Target, a response regulator receiver domain-containing protein from Pseudoxanthomonas: MTDARRLLLIDDEVDLLDILSDAFEIAGFEVVTAIDGQKAMACLHDGTHFDVVISDVAMPGNISGIDVAREAAALYPDARVILASGHPRAELPPLPDRVRYLPKPYRVTQLLQTINAAD

Starting design, a 92-residue minibinder: SERKLIKAAVEVFKDNIDDLDYIINALEKMRDGKISTIDAIFEFLDVVVKYLDNKEFLRELGEVRREFEDFIDFALRLLELLKEAREKVKAQ

This is the structural model for those sequences.
Amino acid sequence: MTDARRLLLIDDEVDLLDILSDAFEIAGFEVVTAIDGQKAMACLHDGTHFDVVISDVAMPGNISGIDVAREAAALYPDARVILASGHPRAELPPLPDRVRYLPKPYRVTQLLQTINAAD
Amino acid sequence: SERKLIKAAVEVFKDNIDDLDYIINALEKMRDGKISTIDAIFEFLDVVVKYLDNKEFLRELGEVRREFEDFIDFALRLLELLKEAREKVKAQ
Repeated sequence: MTDARRLLLIDDEVDLLDILSDAFEIAGFEVVTAIDGQKAMACLHDGTHFDVVISDVAMPGNISGIDVAREAAALYPDARVILASGHPRAELPPLPDRVRYLPKPYRVTQLLQTINAAD
Repeated sequence: SERKLIKAAVEVFKDNIDDLDYIINALEKMRDGKISTIDAIFEFLDVVVKYLDNKEFLRELGEVRREFEDFIDFALRLLELLKEAREKVKAQ
């Protein structure tokens, strides 16, 4: 009850974000949501530890999901950091080695498997 | 609104009735205690993520979701709305 994994979920599609947040809360995560990169960065820096960070790559504003993933990977060495993108992996800029890529369209079961995968 | 969600679902699923049947089956199994709520919500979302480009469907789905505090109550109502949409698709 008190040891729930903490998940930062970042996506600019508010209606999807709400439904995904429900799914992960029912699955036992403590979910914090952000609708853009600026809010995501604020969440990462507010002193709260995250076990999982999931971000879309393309978001409005000047801070991309790639920027968020780099920061999360640096701040939380043990966290699972996942980037979701509609672009093939080869079309993206280089990602930090720790960041996991998830192609869109993805199944939510794939996302959960990626979260839970052994290193 | 519920009526707008039914209309959006008919438009989305008229060419993909198997996806609609899949969601309805997942929600019925949850209602009947044959699968867990967790399993049902992920089966439901596996279909929804195929239609992320349909902004009207997502908006109307989100609006109906926000009418309920409890996910199970929402899911049971959604089941009835999607069954109505399925009847309308089949009547076409």

The site spans two stretches of the target. One runs from Glu13 into a helix carrying acidic Asp15, Asp18 and Asp22 and nonpolar Leu16, Ile19, Leu20, Ala23, Ile26 and Ala27. In the other, a loop bearing Pro105, Tyr106 and Arg107 leads into a helix with Val108, Thr109 and Leu112. The binder faces them mainly with its third and fourth helices.

None of these binders has been made or tested; all structures and binding effects are computed. Each candidate edits the binder and is compared with the parent sequence, the best design up to that point.

## Val49 to Tyr

Is there any binding penalty from changing Val49 to Tyr? None is predicted; it's a bonus. On the binder's third helix, valine only grazes the target's Tyr106 and Val108, whereas tyrosine rests against Leu16, Lys104 and Pro105. The long aromatic side chain probably fills space that valine cannot reach. Tyr49 joins the parent sequence.

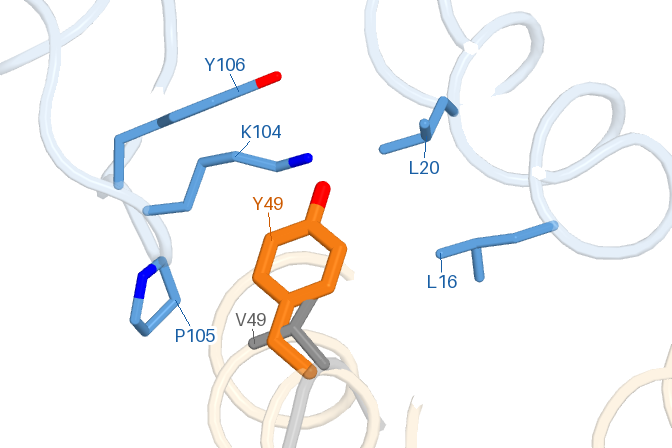
Val49 to Tyr, with the old binder laid onto the new pose, shows the old side chain in gray, the new in orange, and target residues including Leu16, Lys104 and Pro105 in blue. In every panel, a dashed line is a polar contact in that particular model; the text goes by what most predictions agree on, which may be fewer bonds.

## Phe42 to Asp

Is the edit of Phe42 to Asp enhancing, neutral or detrimental? Strongly enhancing, by prediction. Phenylalanine, also on the third helix, lies against the target's Ala23, Tyr106, Arg107 and Val108. Aspartate stays against Arg107 and Val108, and adds hydrogen bonds to the backbone of Val108 and Thr109 and to the Thr109 side chain.

These last two residues begin a target helix, where backbone NH groups lack their usual partners and welcome a negative charge. Aspartate likely caps that helix end, which a phenyl ring cannot do. Asp42 is carried forward.

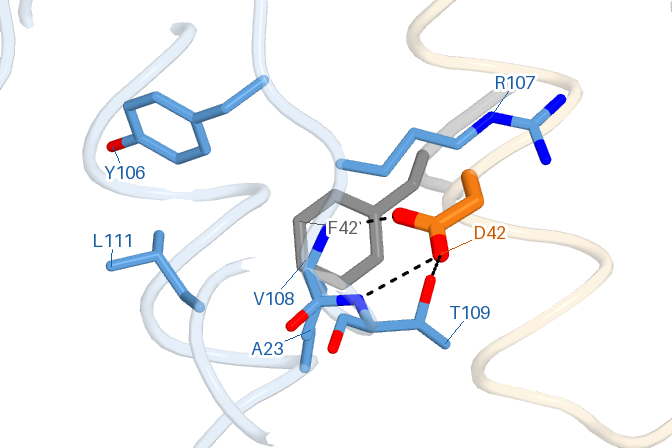
Phe42 to Asp is shown beside the target's Ala23, Tyr106, Arg107, Val108 and Thr109.

## Asp42 to Asn, Leu58 to His

Does changing Asp42 to Asn and Leu58 to His sacrifice binding strength? Yes, a great deal of predicted strength is lost. Asparagine keeps the hydrogen bond to the target's Val108 backbone but none to Thr109. On the binder's fourth helix, histidine only brushes the target's Asp15, where leucine sat snugly. A weaker, uncharged cap is a plausible cause, though the edits cannot be separated here. Neither is kept.

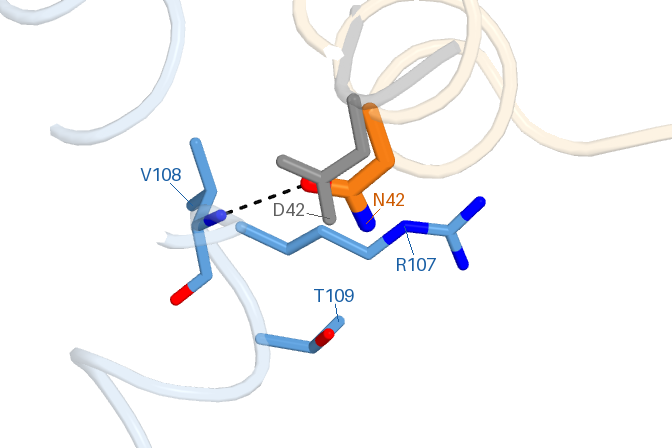
Asp42 to Asn is shown with the target's Arg107, Val108 and Thr109.

## Thr37 to Ile

Is binding impaired by changing Thr37 to Ile? No, predicted binding is preserved. At the start of the third helix, isoleucine settles against the target's Ile26, which threonine hardly reaches, and the binder's Ile38 shifts from the target's Ala27 to Ala23. The extra nonpolar contact brings no evident gain, so Thr37 stays.

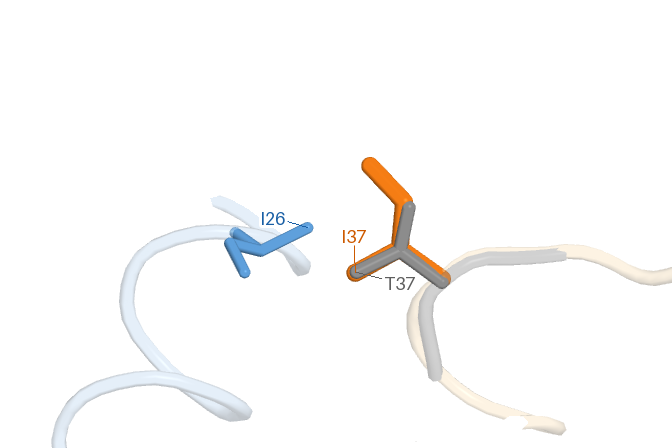
Thr37 to Ile is shown next to the target's Ile26.

## Asp42 to Ser

Should you prioritize Asp42 to Ser when choosing binders to make? No, deprioritize it; predicted binding falls. Serine still touches the target's Arg107 and bonds to the Val108 backbone, but loses the hydrogen bonds to Thr109. Short and uncharged, it seems to supply only part of the cap. The parent sequence keeps Asp42.

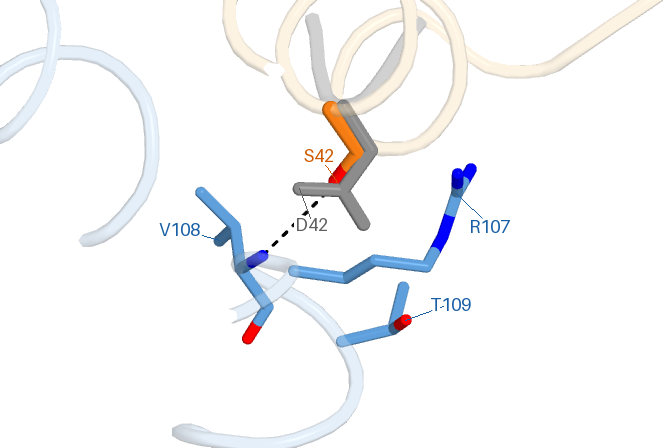
Asp42 to Ser is shown with the target's Arg107, Val108 and Thr109.

## Ser36 to Pro, Glu43 to Asp

Does changing Ser36 to Pro and Glu43 to Asp weaken the interaction? No, the modelled interaction is essentially unaffected. Position 36, in a binder loop, makes no lasting target contact either way. On the third helix, Asp43 forms a salt bridge with the target's Arg107, which glutamate only skims. Meanwhile, the binder's Ile38 and Leu45 lose contact with the target's Ile26 and Ile19, respectively, perhaps offsetting the bridge. The pair is not adopted.

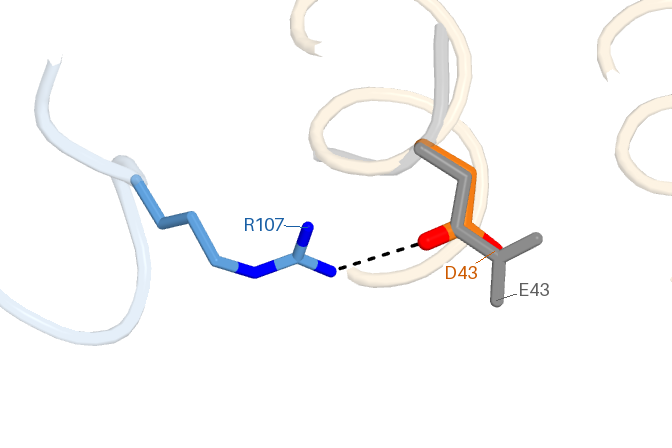
Glu43 to Asp is shown beside the target's Arg107.

## Asp42 to Phe, Tyr49 to Lys

Is there a binding penalty from changing Asp42 to Phe and Tyr49 to Lys? Yes, a large one is predicted. Phenylalanine lies on the target's Val108, Thr109 and Leu112 but gives up the capping hydrogen bonds. Lysine bonds to the target's Tyr106 backbone while abandoning tyrosine's contacts with Leu16 and Pro105. Both earlier gains are undone together, so each edit's share is unknown. The parent sequence stands.

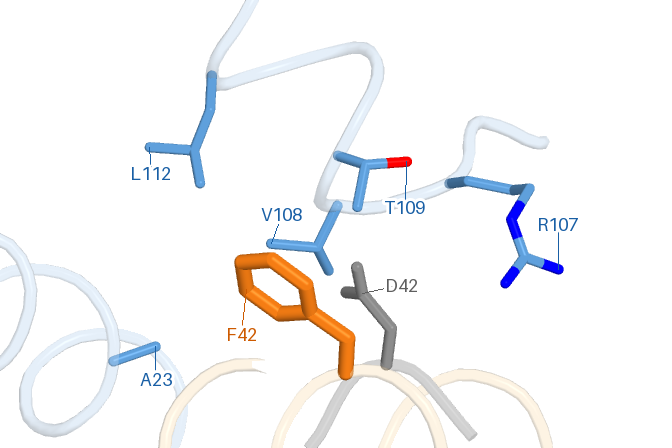
Asp42 to Phe is shown among the target's Arg107, Val108, Thr109 and Leu112.

## Arg65 to Lys

How would you classify Arg65 to Lys: enhancing, neutral or detrimental? Neutral, in the prediction. From the fourth helix, lysine preserves arginine's salt bridge with the target's Asp22 and also leans on Asp18 and Ile19. Either positive side chain appears to suit this acidic patch. Arg65 remains.

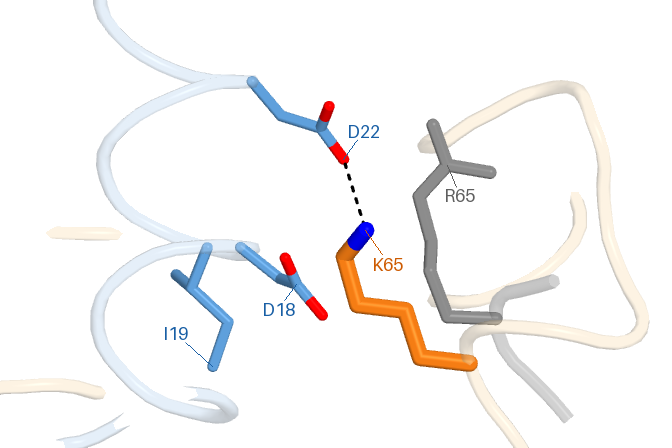
Arg65 to Lys is shown with the target's Asp18, Ile19 and Asp22.

## Glu43 to Gln

Does the edit of Glu43 to Gln give up binding strength? No, computed strength is preserved. Both side chains sit at the fringe of the target's Arg107, so removing the charge breaks no established salt bridge. The edit is not carried forward.

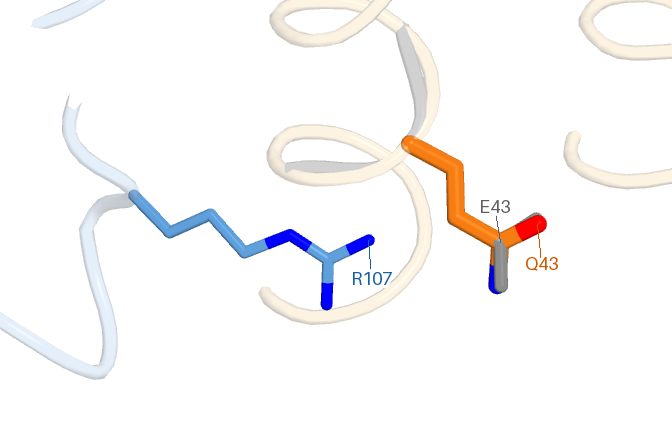
Glu43 to Gln is shown near the target's Arg107.

## Ile41 to Gln, Leu58 to Lys

Is binding impaired by changing Ile41 to Gln and Leu58 to Lys? Yes, it is predicted to be badly impaired. Glutamine, on the third helix, touches the target's Ala23 as isoleucine does, but puts a polar amide on a nonpolar surface. Lys58 stretches across the target's Glu13, Asp15 and Leu16 and forms a salt bridge with Glu13.

In exchange, the binder's Lys55 loses its own bridge to that glutamate, and Tyr49 leaves the target's Leu16. Either the amide or this rearrangement could be responsible. Both edits are dropped.

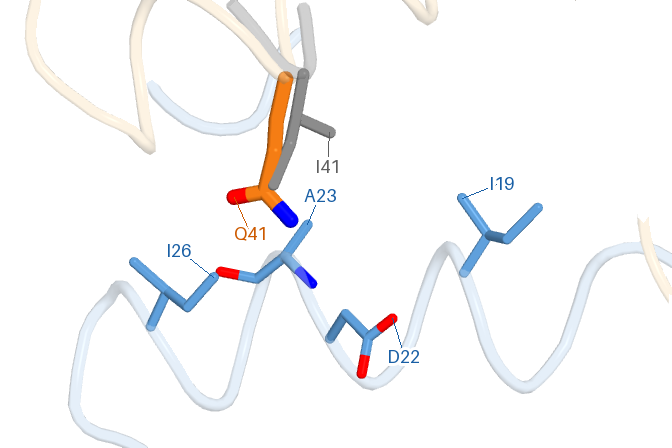
Ile41 to Gln is shown with the target's Ile19, Asp22, Ala23 and Ile26.

## Arg59 to Gln

Does Arg59 to Gln deserve priority among binders to make? There is no particular reason; expected binding is about the same. This fourth-helix position only brushes the target's Asp15 with either residue, so the arginine's charge probably contributes little. Arg59 is retained.

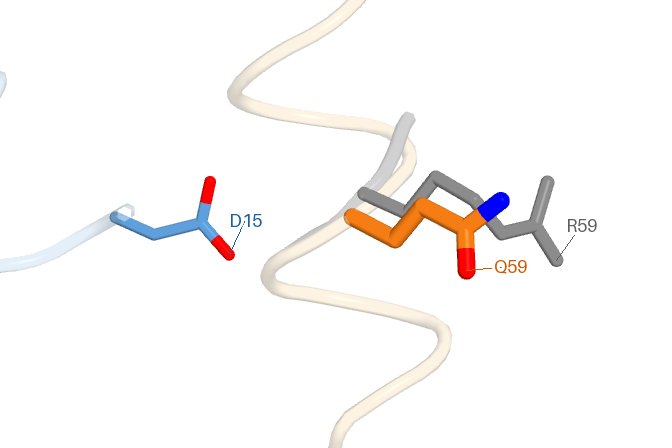
Arg59 to Gln is shown near the target's Asp15.

## Leu52 to Phe

Does changing Leu52 to Phe weaken the interaction? No, the predicted interaction hardly moves. From the loop after the binder's third helix, leucine grazes the target's Glu13, while phenylalanine rests on Leu16. The binder's Tyr49 already contacts that leucine, which may leave little to gain. Leu52 stays.

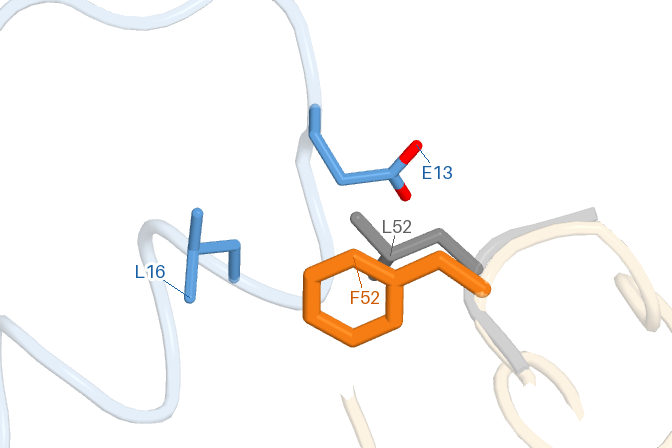
Leu52 to Phe is shown with the target's Glu13 and Leu16.

## Asp42 to Gln, Arg65 to Tyr

Do Asp42 to Gln and Arg65 to Tyr carry any binding penalty? Yes, the predicted penalty is heavy. Glutamine, longer than aspartate and uncharged, touches the target's Arg107 but makes none of the capping hydrogen bonds. Tyrosine lies across the target's Asp18, Ile19 and Asp22, with hydrogen bonds to Asp22 and the Asp18 backbone in place of arginine's salt bridge. Both losses may matter, and the parent sequence is unchanged.

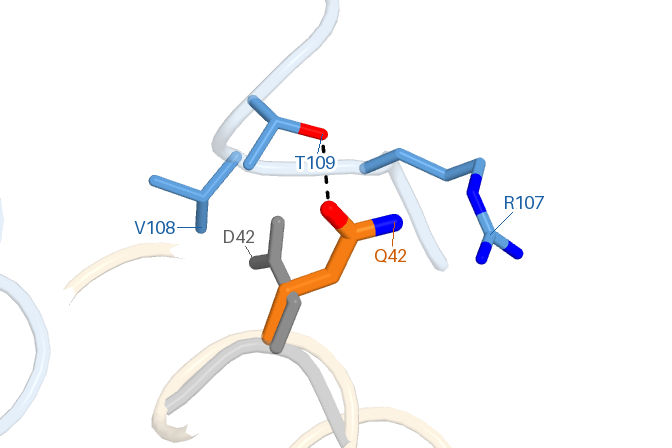
Asp42 to Gln is shown with the target's Arg107, Val108 and Thr109.

## Arg65 to Tyr

On its own, is Arg65 to Tyr enhancing, neutral or detrimental? Detrimental, as modelled. Tyrosine again spreads over the target's Asp18, Ile19 and Asp22 and forms hydrogen bonds, but no salt bridge. Since lysine is tolerated here, positive charge seems to matter more than broad contact. The drop is smaller than with the preceding pair, suggesting that Gln42 does harm of its own. Arg65 is kept.

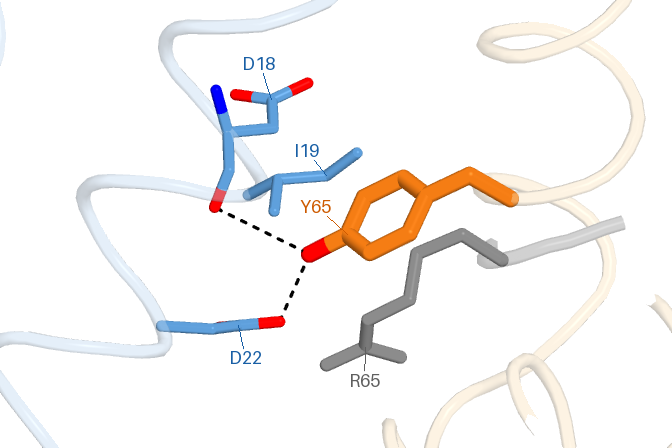
Arg65 to Tyr is shown against the target's Asp18, Ile19 and Asp22.

## Asp39 to Gln

Is binding strength sacrificed by changing Asp39 to Gln? No, predicted strength holds. This third-helix aspartate has only a glancing contact with the target's Thr109, and glutamine has no consistent contact, so there is apparently little to lose. Asp39 remains.

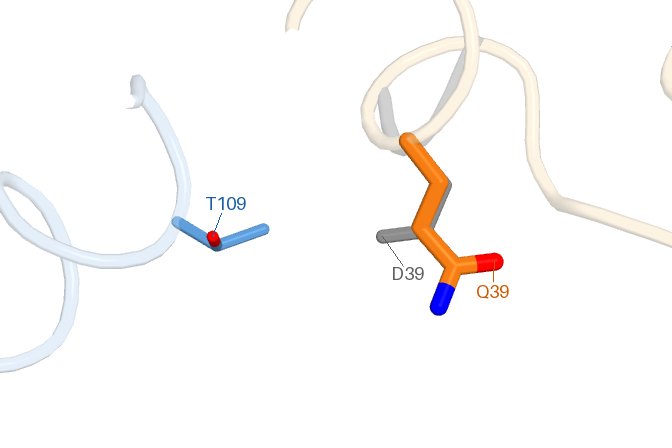
Asp39 to Gln is shown near the target's Thr109.

## Glu43 to Asp, Leu58 to Thr

Do Glu43 to Asp and Leu58 to Thr impair binding? Not at all; predicted binding is enhanced. Asp43 again forms the salt bridge to the target's Arg107 that glutamate lacks, and the binder's Asp42 now forms one too. Threonine, smaller and more polar than leucine, eases off the target's Asp15, only grazing it and Glu13. The binder's Val48 and Leu61 gain contact with the target's Leu16 and Ile19, respectively, although some packing is lost elsewhere.

Asp43 brought no gain alongside Pro36, and Thr58 is untested alone, so the credit belongs to the pair. Both enter the parent sequence.

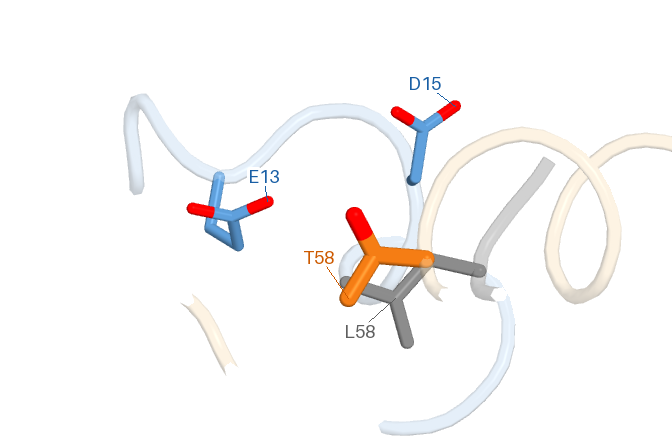
Leu58 to Thr is shown with the target's Glu13 and Asp15.

## Asp39 to Ser

Should you move Asp39 to Ser up the list of binders to make? There is no particular reason to; computed binding is essentially unchanged. Both residues only skim the target's Arg107 and Thr109. As with glutamine, losing this peripheral charge seems harmless. The edit is not kept.

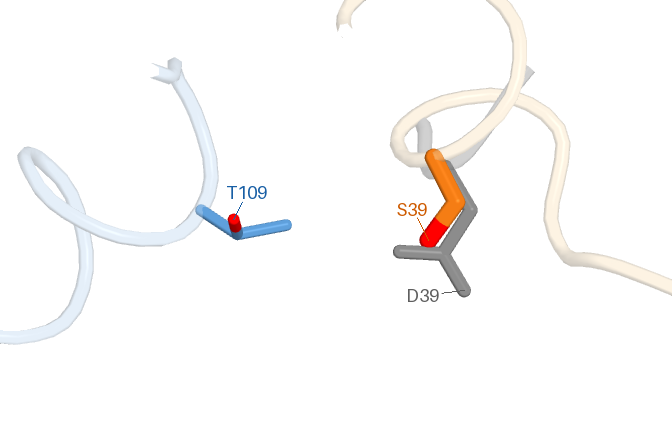
Asp39 to Ser is shown near the target's Thr109.

## Asp42 to Ser, with Asp43 and Thr58

Does Asp42 to Ser weaken the interaction in the updated parent sequence? Yes, it weakens the predicted interaction. Serine keeps the hydrogen bond to the target's Val108 backbone but loses those to Thr109, along with the salt bridge to Arg107. The neighboring binder residue Asp43 apparently cannot make up the difference, so Asp42 stays.

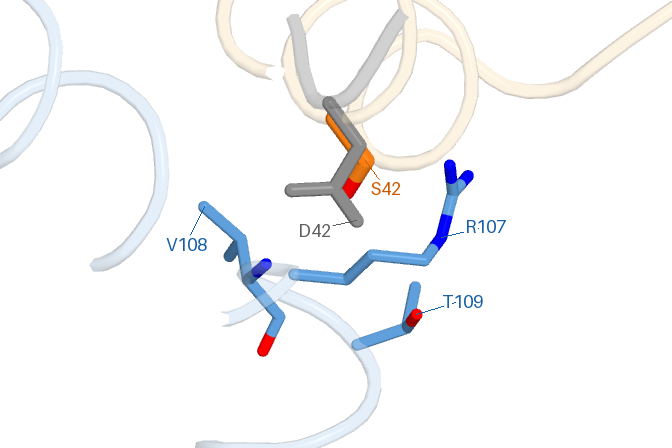
Asp42 to Ser is shown with the target's Arg107, Val108 and Thr109.

## What this target wants

The best design carries Phe42 to Asp, Glu43 to Asp, Val49 to Tyr and Leu58 to Thr. It is predicted to bind far better than the starting design, with a confidently modelled interface.

Final sequence: SERKLIKAAVEVFKDNIDDLDYIINALEKMRDGKISTIDAIDDFLDVVYKYLDNKEFTRELGEVRREFEDFIDFALRLLELLKEAREKVKAQ

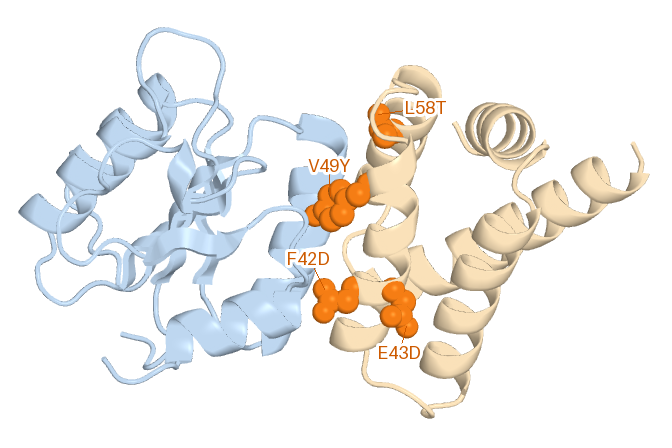
The final complex shows the target in pale blue, the binder in pale orange, and side chains that differ from the start as orange spheres.

Above all, the predictions favor aspartate at binder position 42, capping the target's helix at Val108 and Thr109 and joining the binder's Asp43 and Asp46 around the target's Arg107. They also favor tyrosine at 49, against the target's Leu16, and a positive side chain at 65, facing its Asp22. Thr58 is favored in combination with Asp43.

Positions never edited complete the modelled interface. The binder's Arg66 pairs with the target's Asp15 and Asp18, while nonpolar Ile38, Leu45, Val48, Leu61 and Phe74 cover the target's hydrophobic surface from Leu16 to Ala27.

The predictions discourage replacing Asp42 with an uncharged residue or trading the charge at 65 for tyrosine. Gln41, Lys49, His58 and Lys58 warrant caution, though each appears only in a losing pair. The edits tried at 37, 39, 52 and 59 make little predicted difference, even when they add a contact.